Designing a minibinder against bacterial glutaredoxin

The starting design was a helical minibinder of 94 residues, modelled with its second helix lying against a bacterial glutaredoxin, a small protein that carries out thiol-disulfide exchange.

Target sequence: MKIQIYTTQICPFCTAAKQLLSSKALPFDEIKVDNNPNLRAEMERLSGQYTVPQIWVSGSHVGGYTDLVECDRSGRLDAMLDD

Starting binder: SNYHSERLVSKAQRRALLRRVAPEVLAEYASDPGFDAELLLDVVRAFFDQPEGEITVARMLRLVEETAESTDSPRERAFFLRVIELLKEKLAAQ

Here is the predicted structure of the unmutated complex.
Amino acid sequence: MKIQIYTTQICPFCTAAKQLLSSKALPFDEIKVDNNPNLRAEMERLSGQYTVPQIWVSGSHVGGYTDLVECDRSGRLDAMLDD
Amino acid sequence: SNYHSERLVSKAQRRALLRRVAPEVLAEYASDPGFDAELLLDVVRAFFDQPEGEITVARMLRLVEETAESTDSPRERAFFLRVIELLKEKLAAQ
Repeated sequence: MKIQIYTTQICPFCTAAKQLLSSKALPFDEIKVDNNPNLRAEMERLSGQYTVPQIWVSGSHVGGYTDLVECDRSGRLDAMLDD
Repeated sequence: SNYHSERLVSKAQRRALLRRVAPEVLAEYASDPGFDAELLLDVVRAFFDQPEGEITVARMLRLVEETAESTDSPRERAFFLRVIELLKEKLAAQ
């Protein structure tokens, strides 16, 4: 899918990010890093961040929840997905 | 405790508590430039909606505590801690 999100099971910002994507009918691949230090390290390597969520859209790193909201509010999220 | 931590709260009750808290915390942050308090309330709202059934008051408050712990931003953390205080106040008044 065009959207990937790294999450943990107990993650309020992840819940908010997934609800935002679902409210726009946007499919995504969820990558749960719970009890998976290799996968968490890979997320950090790719994003430069330890925190979840981390979101990619069409191969570009958007960031976390607040970055996703700003991306959506600016129209950039829809533009990235139209490409 | 003042807010009866073992009391059960439904999804509707959690939503109602947040509706009572939201205007107060938003008013407190209204003059804080560059801080989007509405966005952070949406995080709490989303997480309050996640459990399908009743949960204890203790569990509900723990969800907001986990939210405060999940950010590296001291301003965001302070916001969520304030939400916890207001929730406790509304619960104690019931």

Along that helix, L39 rested on the target's Y65, T66 and V69, while V43 sat among target P12, F13, A16 and Y65. Binder A46 met target T15 and A16 and made a backbone hydrogen bond to target Q19, and its neighbour F47 covered target C11, P12 and T15. From the binder's third and fourth helices, T67 reached target P12 and F80 reached target F13. In a binder loop, D36 formed a salt bridge with target R73.

All structures and outcomes here come from prediction, and none was measured. Each candidate was made from the best design so far, called the baseline, and compared with it. Mutations always refer to the binder.

1. L40M ranked far better and became the baseline. The leucine, on the second helix, had only grazed target F13, whereas methionine settled against the ring. Its flexible, sulfur-bearing chain suits an aromatic partner, and that apparently outweighed binder L39 losing touch with target T66, and binder V43 with target A16.

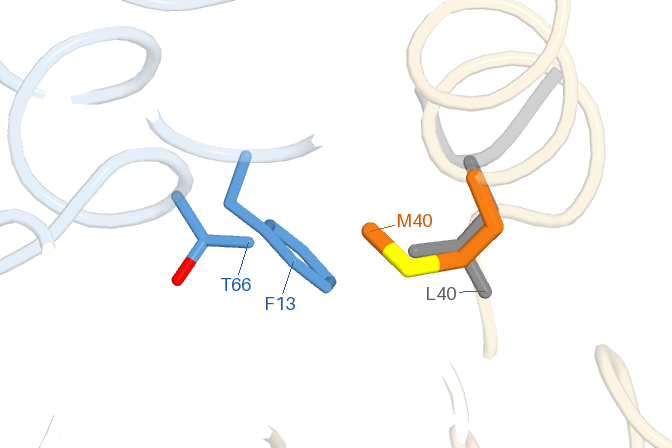
L40M beside target F13 and T66, with the old side chain in gray, the new one in orange and target residues in blue. The close-ups each come from a single predicted structure, whose polar contacts are dashed; the text goes by what most predictions agree on, which may be fewer bonds.

2. With D42N, the modelled interface improved, and the mutation was kept. The aspartate on the second helix had no consistent partner, but asparagine formed a hydrogen bond with target Y65. An amide can both donate and accept hydrogen bonds and costs less to remove from water than a carboxylate, which may explain the gain.

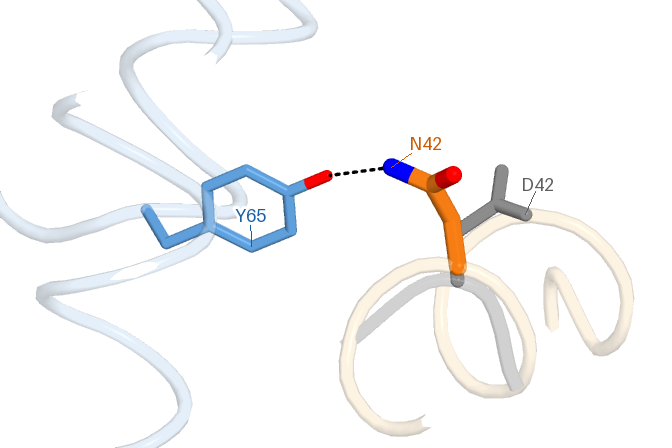
D42N shown with target Y65.

3. Together, V43R, A46V and F80M ranked far worse and were dropped. The binder could no longer be placed reliably, leaving no new contacts to inspect. A long, charged arginine plausibly fitted poorly where valine had sat among target P12, F13 and Y65, but the added bulk at binder position 46 or the lost ring at 80 could also have mattered.

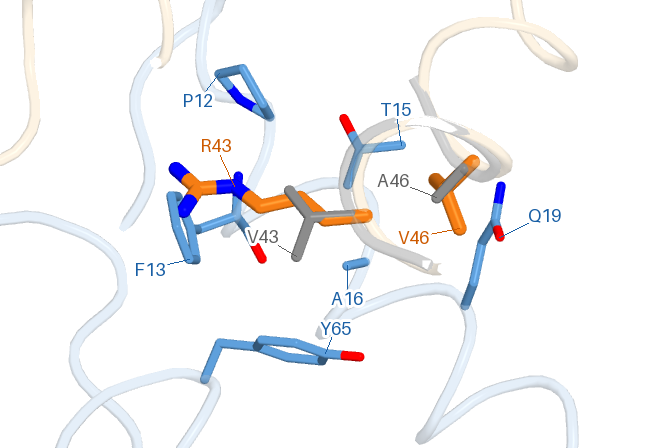
V43R and A46V laid onto the earlier design's pose, with target P12, F13, T15, A16, Q19 and Y65.

4. L39K was predicted to destabilize the complex, so leucine stayed. Lysine lay against target Y65, T66 and V69, as leucine had in this comparison, and added a backbone hydrogen bond to that tyrosine. Binder A46 and S70 also gained contacts, but binder N42 lost its hydrogen bond. That loss, or a charge on a largely nonpolar patch, may have been the cost.

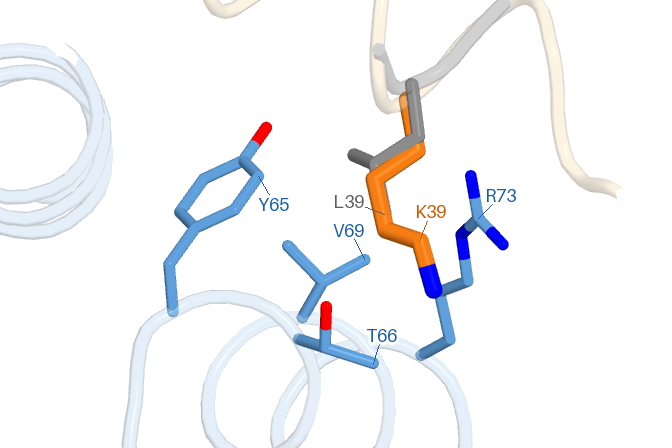
L39K beside target Y65, T66, V69 and R73.

5. The modelled interface deteriorated sharply with T67N, which was discarded. This third-helix position touched target P12 before and after, and binder S70 even gained contact with target P12 and F13. The contacts did not explain the result, though a larger, more polar amide may have been awkward beside those rings.

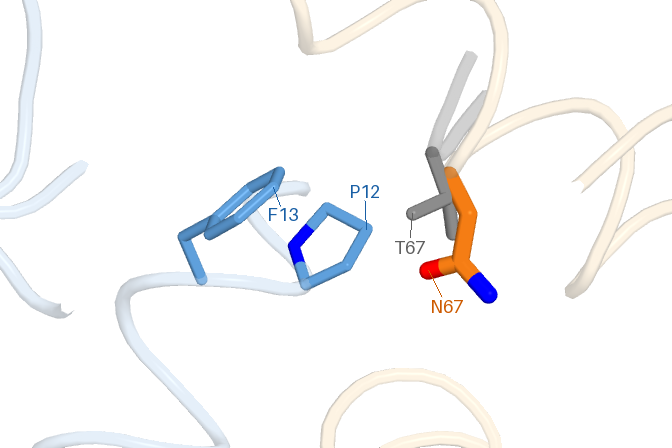
T67N with target P12 and F13.

6. Pairing F47L with S70A ranked far worse, and the baseline stood. Leucine kept contact with target P12 and added T15, while alanine gave up the serine's faint contact with target P12 and F13. Binder N42 also lost its bond to target Y65, and binder T71 came away from target F13. Those indirect losses may have mattered, but neither mutation could be singled out.

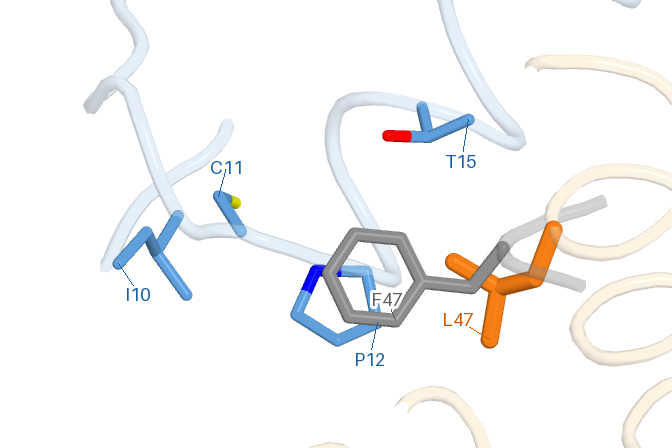
F47L near target I10, C11, P12 and T15.

7. A46S, F47G and T67S were predicted to stabilize the complex greatly, and all three were carried forward. Like the alanine before it, S46 met target T15 and A16 and hydrogen-bonded to Q19. Glycine left only a glancing contact with target P12, and the change at 67 traded target P12 for F13. Meanwhile, binder L63 and E66 gained contact with that proline. Smaller side chains may have let the third helix settle closer, though the credit belonged to the set.

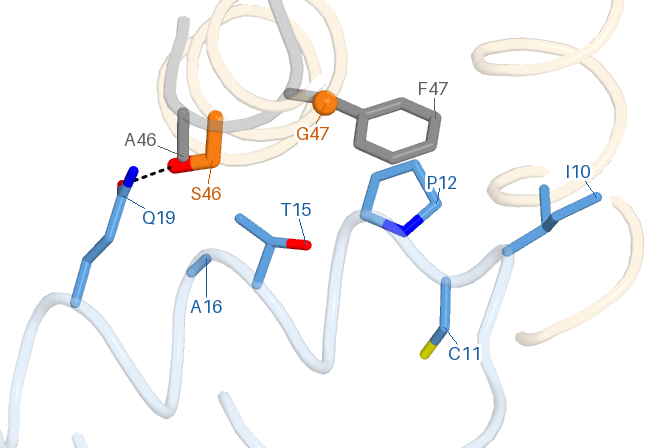
A46S and F47G with target I10, C11, P12, T15, A16 and Q19.

8. A candidate combining L63M, E66K and S67G ranked worse and was set aside. Methionine only brushed target I10 and P12, where leucine had rested firmly on the proline. Lysine kept target I10 but lost P12, and glycine retained little of the serine's contact with target F13. The third helix seemed to have loosened its hold, with each mutation's share unknown.

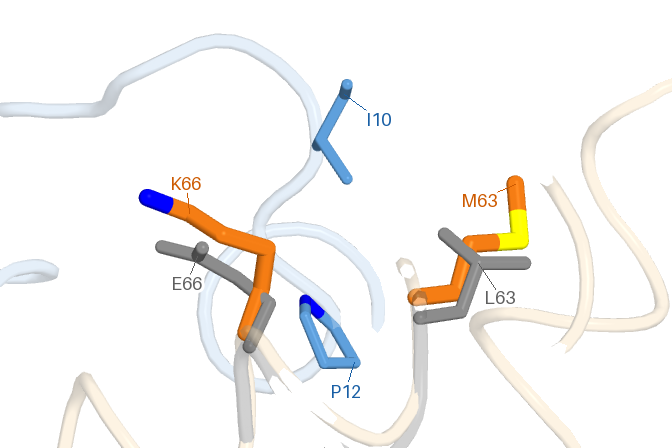
E66K and L63M beside target I10 and P12.

9. S67V made the modelled interface deteriorate badly, so serine remained. Valine touched target P12 as well as F13, and binder Q50 gained hydrogen bonds to target T15 and the backbone of target Q9. However, binder M40, L63 and E66 lost their contacts with target F13, P12 and I10, respectively. The branched side chain may have acted as a wedge, gaining contact at its neighbours' expense.

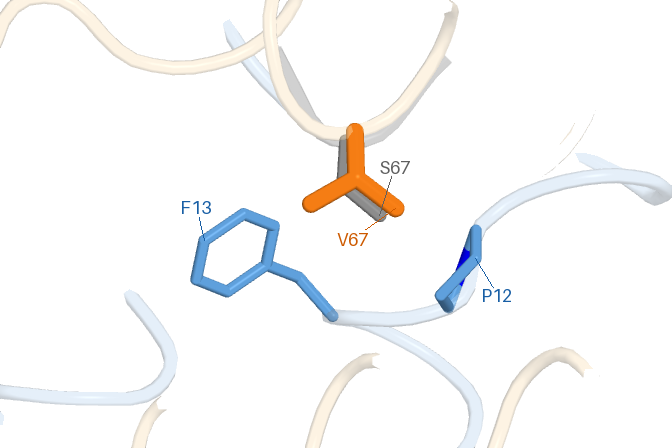
S67V with target P12 and F13.

10. N42K with E76D was predicted to destabilize the complex, and neither was kept. Lysine merely skimmed target Y65, without the asparagine's hydrogen bond. On the fourth helix, the shorter aspartate lost the glutamate's marginal contact with target F13 and T66. The missing hydrogen bond seemed the likelier cause, although it was not isolated.

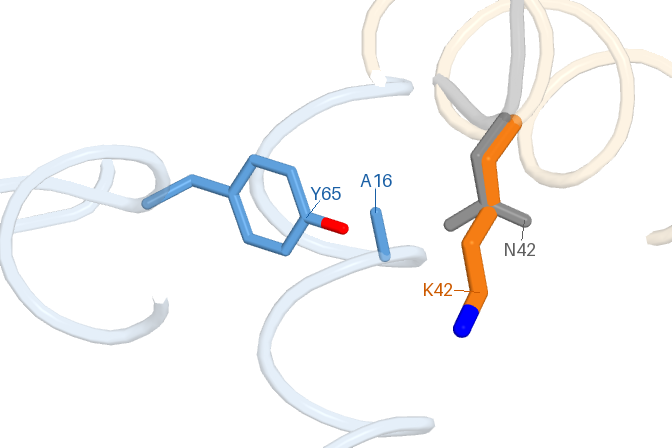
N42K near target A16 and Y65.

11. E66M left the ranking essentially unchanged and was not adopted. Methionine stayed on target I10 but lost P12, while binder Q50 gained a hydrogen bond to the backbone of target Q9. A negative charge at this third-helix position appeared dispensable.

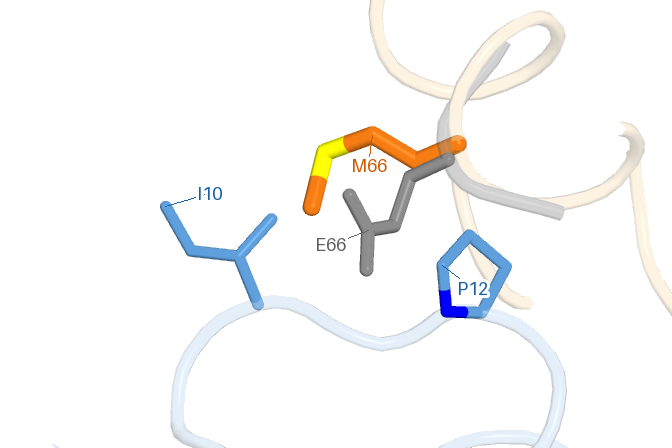
E66M beside target I10 and P12.

12. The combination of V43I, S46E and F80M ranked far worse and was rejected. No dependable bound arrangement emerged, so contacts could not explain it. Larger side chains at binder positions 43 and 46 may have crowded the second helix off the target, and replacing binder F80 removed an aromatic partner of target F13.

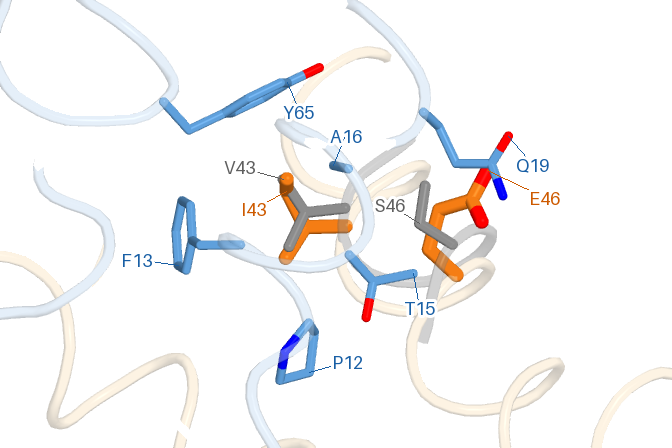
V43I and S46E with target P12, F13, T15, A16, Q19 and Y65.

13. M40E plus N42D ranked far worse, leaving the baseline in place. The binder's position on the target was again uncertain. The pair put negative charges where methionine had met target F13 and asparagine had bonded to target Y65, probably undoing both earlier gains.

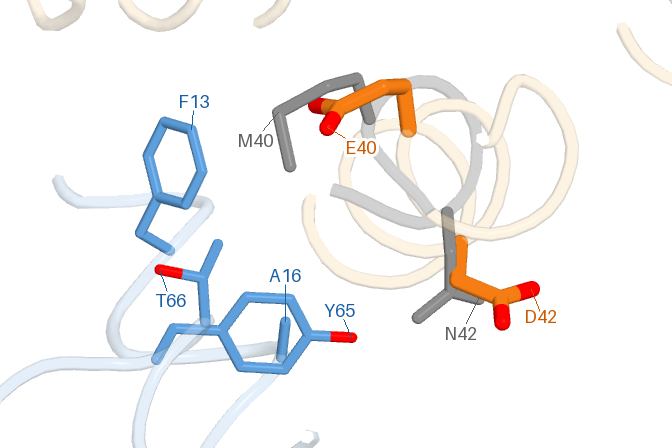
M40E and N42D with target F13, A16, Y65 and T66.

14. With Q50E and E66I, the modelled interface improved, and this candidate became the baseline. On the second helix, glutamate lay against target T15 just as glutamine had. Isoleucine made only slight contact with target I10 and P12, less than the glutamate it replaced. The contacts thus offered no clear reason for the gain, which could have come from either mutation or both.

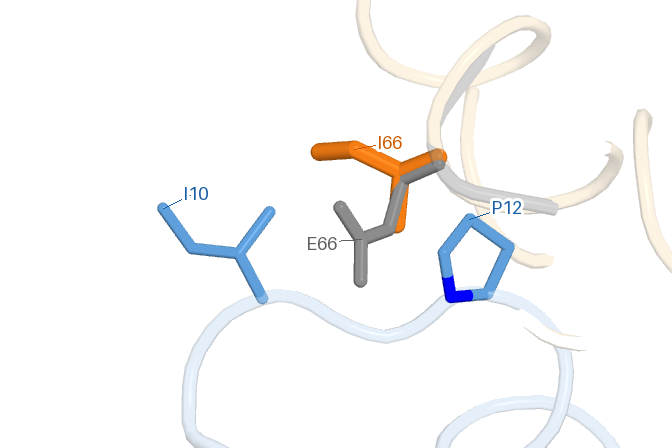
E66I near target I10 and P12.

15. D72E ranked about level with the baseline, which was retained. This binder loop residue exchanged a faint contact with target T51 for an equally faint one with target Y50. Lengthening an acidic side chain at the rim seemed to matter little.

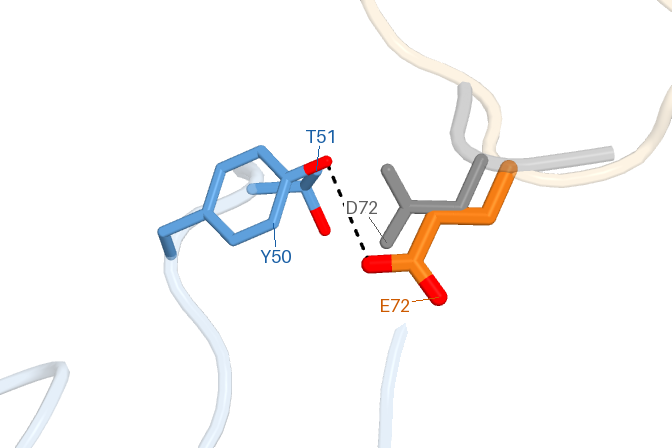
D72E beside target Y50 and T51.

16. On its own, V43I was predicted to destabilize the complex severely, so valine stayed. Isoleucine met the same target residues, P12, F13 and Y65, but binder M40 and T71 both lost contact with target F13. A single extra carbon in a snug site was apparently enough to displace the surrounding side chains.

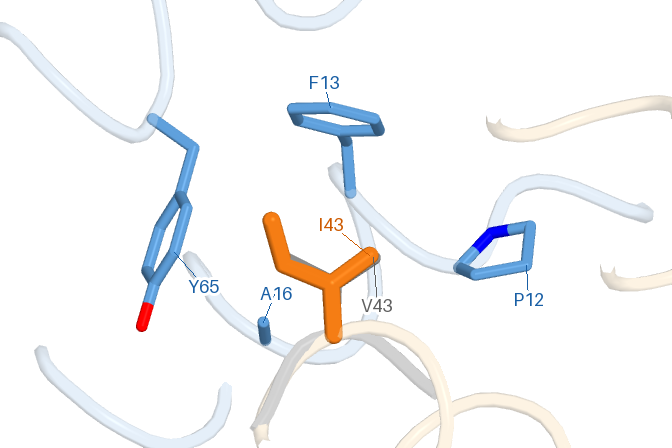
V43I among target P12, F13, A16 and Y65.

17. N42D together with G47N ranked worse and was not carried forward. Binder N47 lay against target P12 and T15 and hydrogen-bonded to the proline's backbone, and binder S67 also reached that proline. In exchange, binder L63 lost target P12, and the aspartate gave up the hydrogen bond to target Y65. Reversing the helpful D42N might have accounted for the decline, so the effect of G47N remained open.

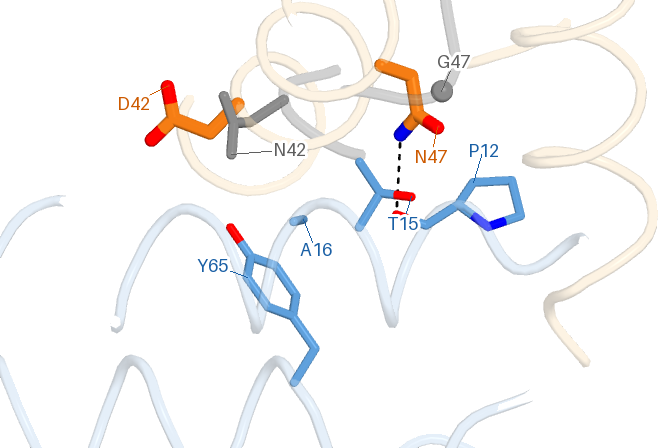
G47N and N42D with target P12, T15, A16 and Y65.

The best design overall was candidate 14, carrying L40M, D42N, A46S, F47G, Q50E, E66I and T67S. It ranked far better than the start, and its interface was predicted with confidence.

Final binder: SNYHSERLVSKAQRRALLRRVAPEVLAEYASDPGFDAELMLNVVRSGFDEPEGEITVARMLRLVEISAESTDSPRERAFFLRVIELLKEKLAAQ

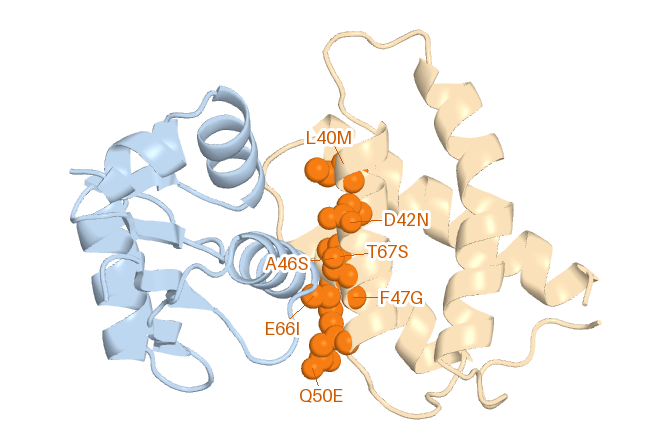
The whole final complex, with the target in pale blue, the binder in pale orange and side chains that differ from the start as orange spheres.

For this target, the predictions favored a close, mostly nonpolar fit around its P12, F13 and Y65. At the centre was binder V43, where even isoleucine seemed too large. Methionine was preferred at binder position 40, joining S70, T71 and F80 around target F13. Leucine suited binder position 39, against target Y65 and V69, while binder L63 covered target P12 and binder R59 lay on target I10.

Around that core, the predictions favored a neutral asparagine at binder position 42, hydrogen-bonded to target Y65. The salt bridge from binder D36 to target R73 was present in both the starting and final designs, though never tested by mutation. Small residues at binder positions 46, 47 and 67 were favored as a group, with S46 bonding to target Q19. Binder E50, against target T15, was favored as a pair with I66.

The predictions argued against extra bulk at binder position 43, valine or asparagine at 67, and charge at 39 or 42. Charge at 40, 43 or 46 and methionine at 80 also fared poorly, but only appeared alongside other mutations. Several candidates gained contacts and still ranked worse, so a new contact was best judged by what it cost elsewhere, especially at target F13 and Y65.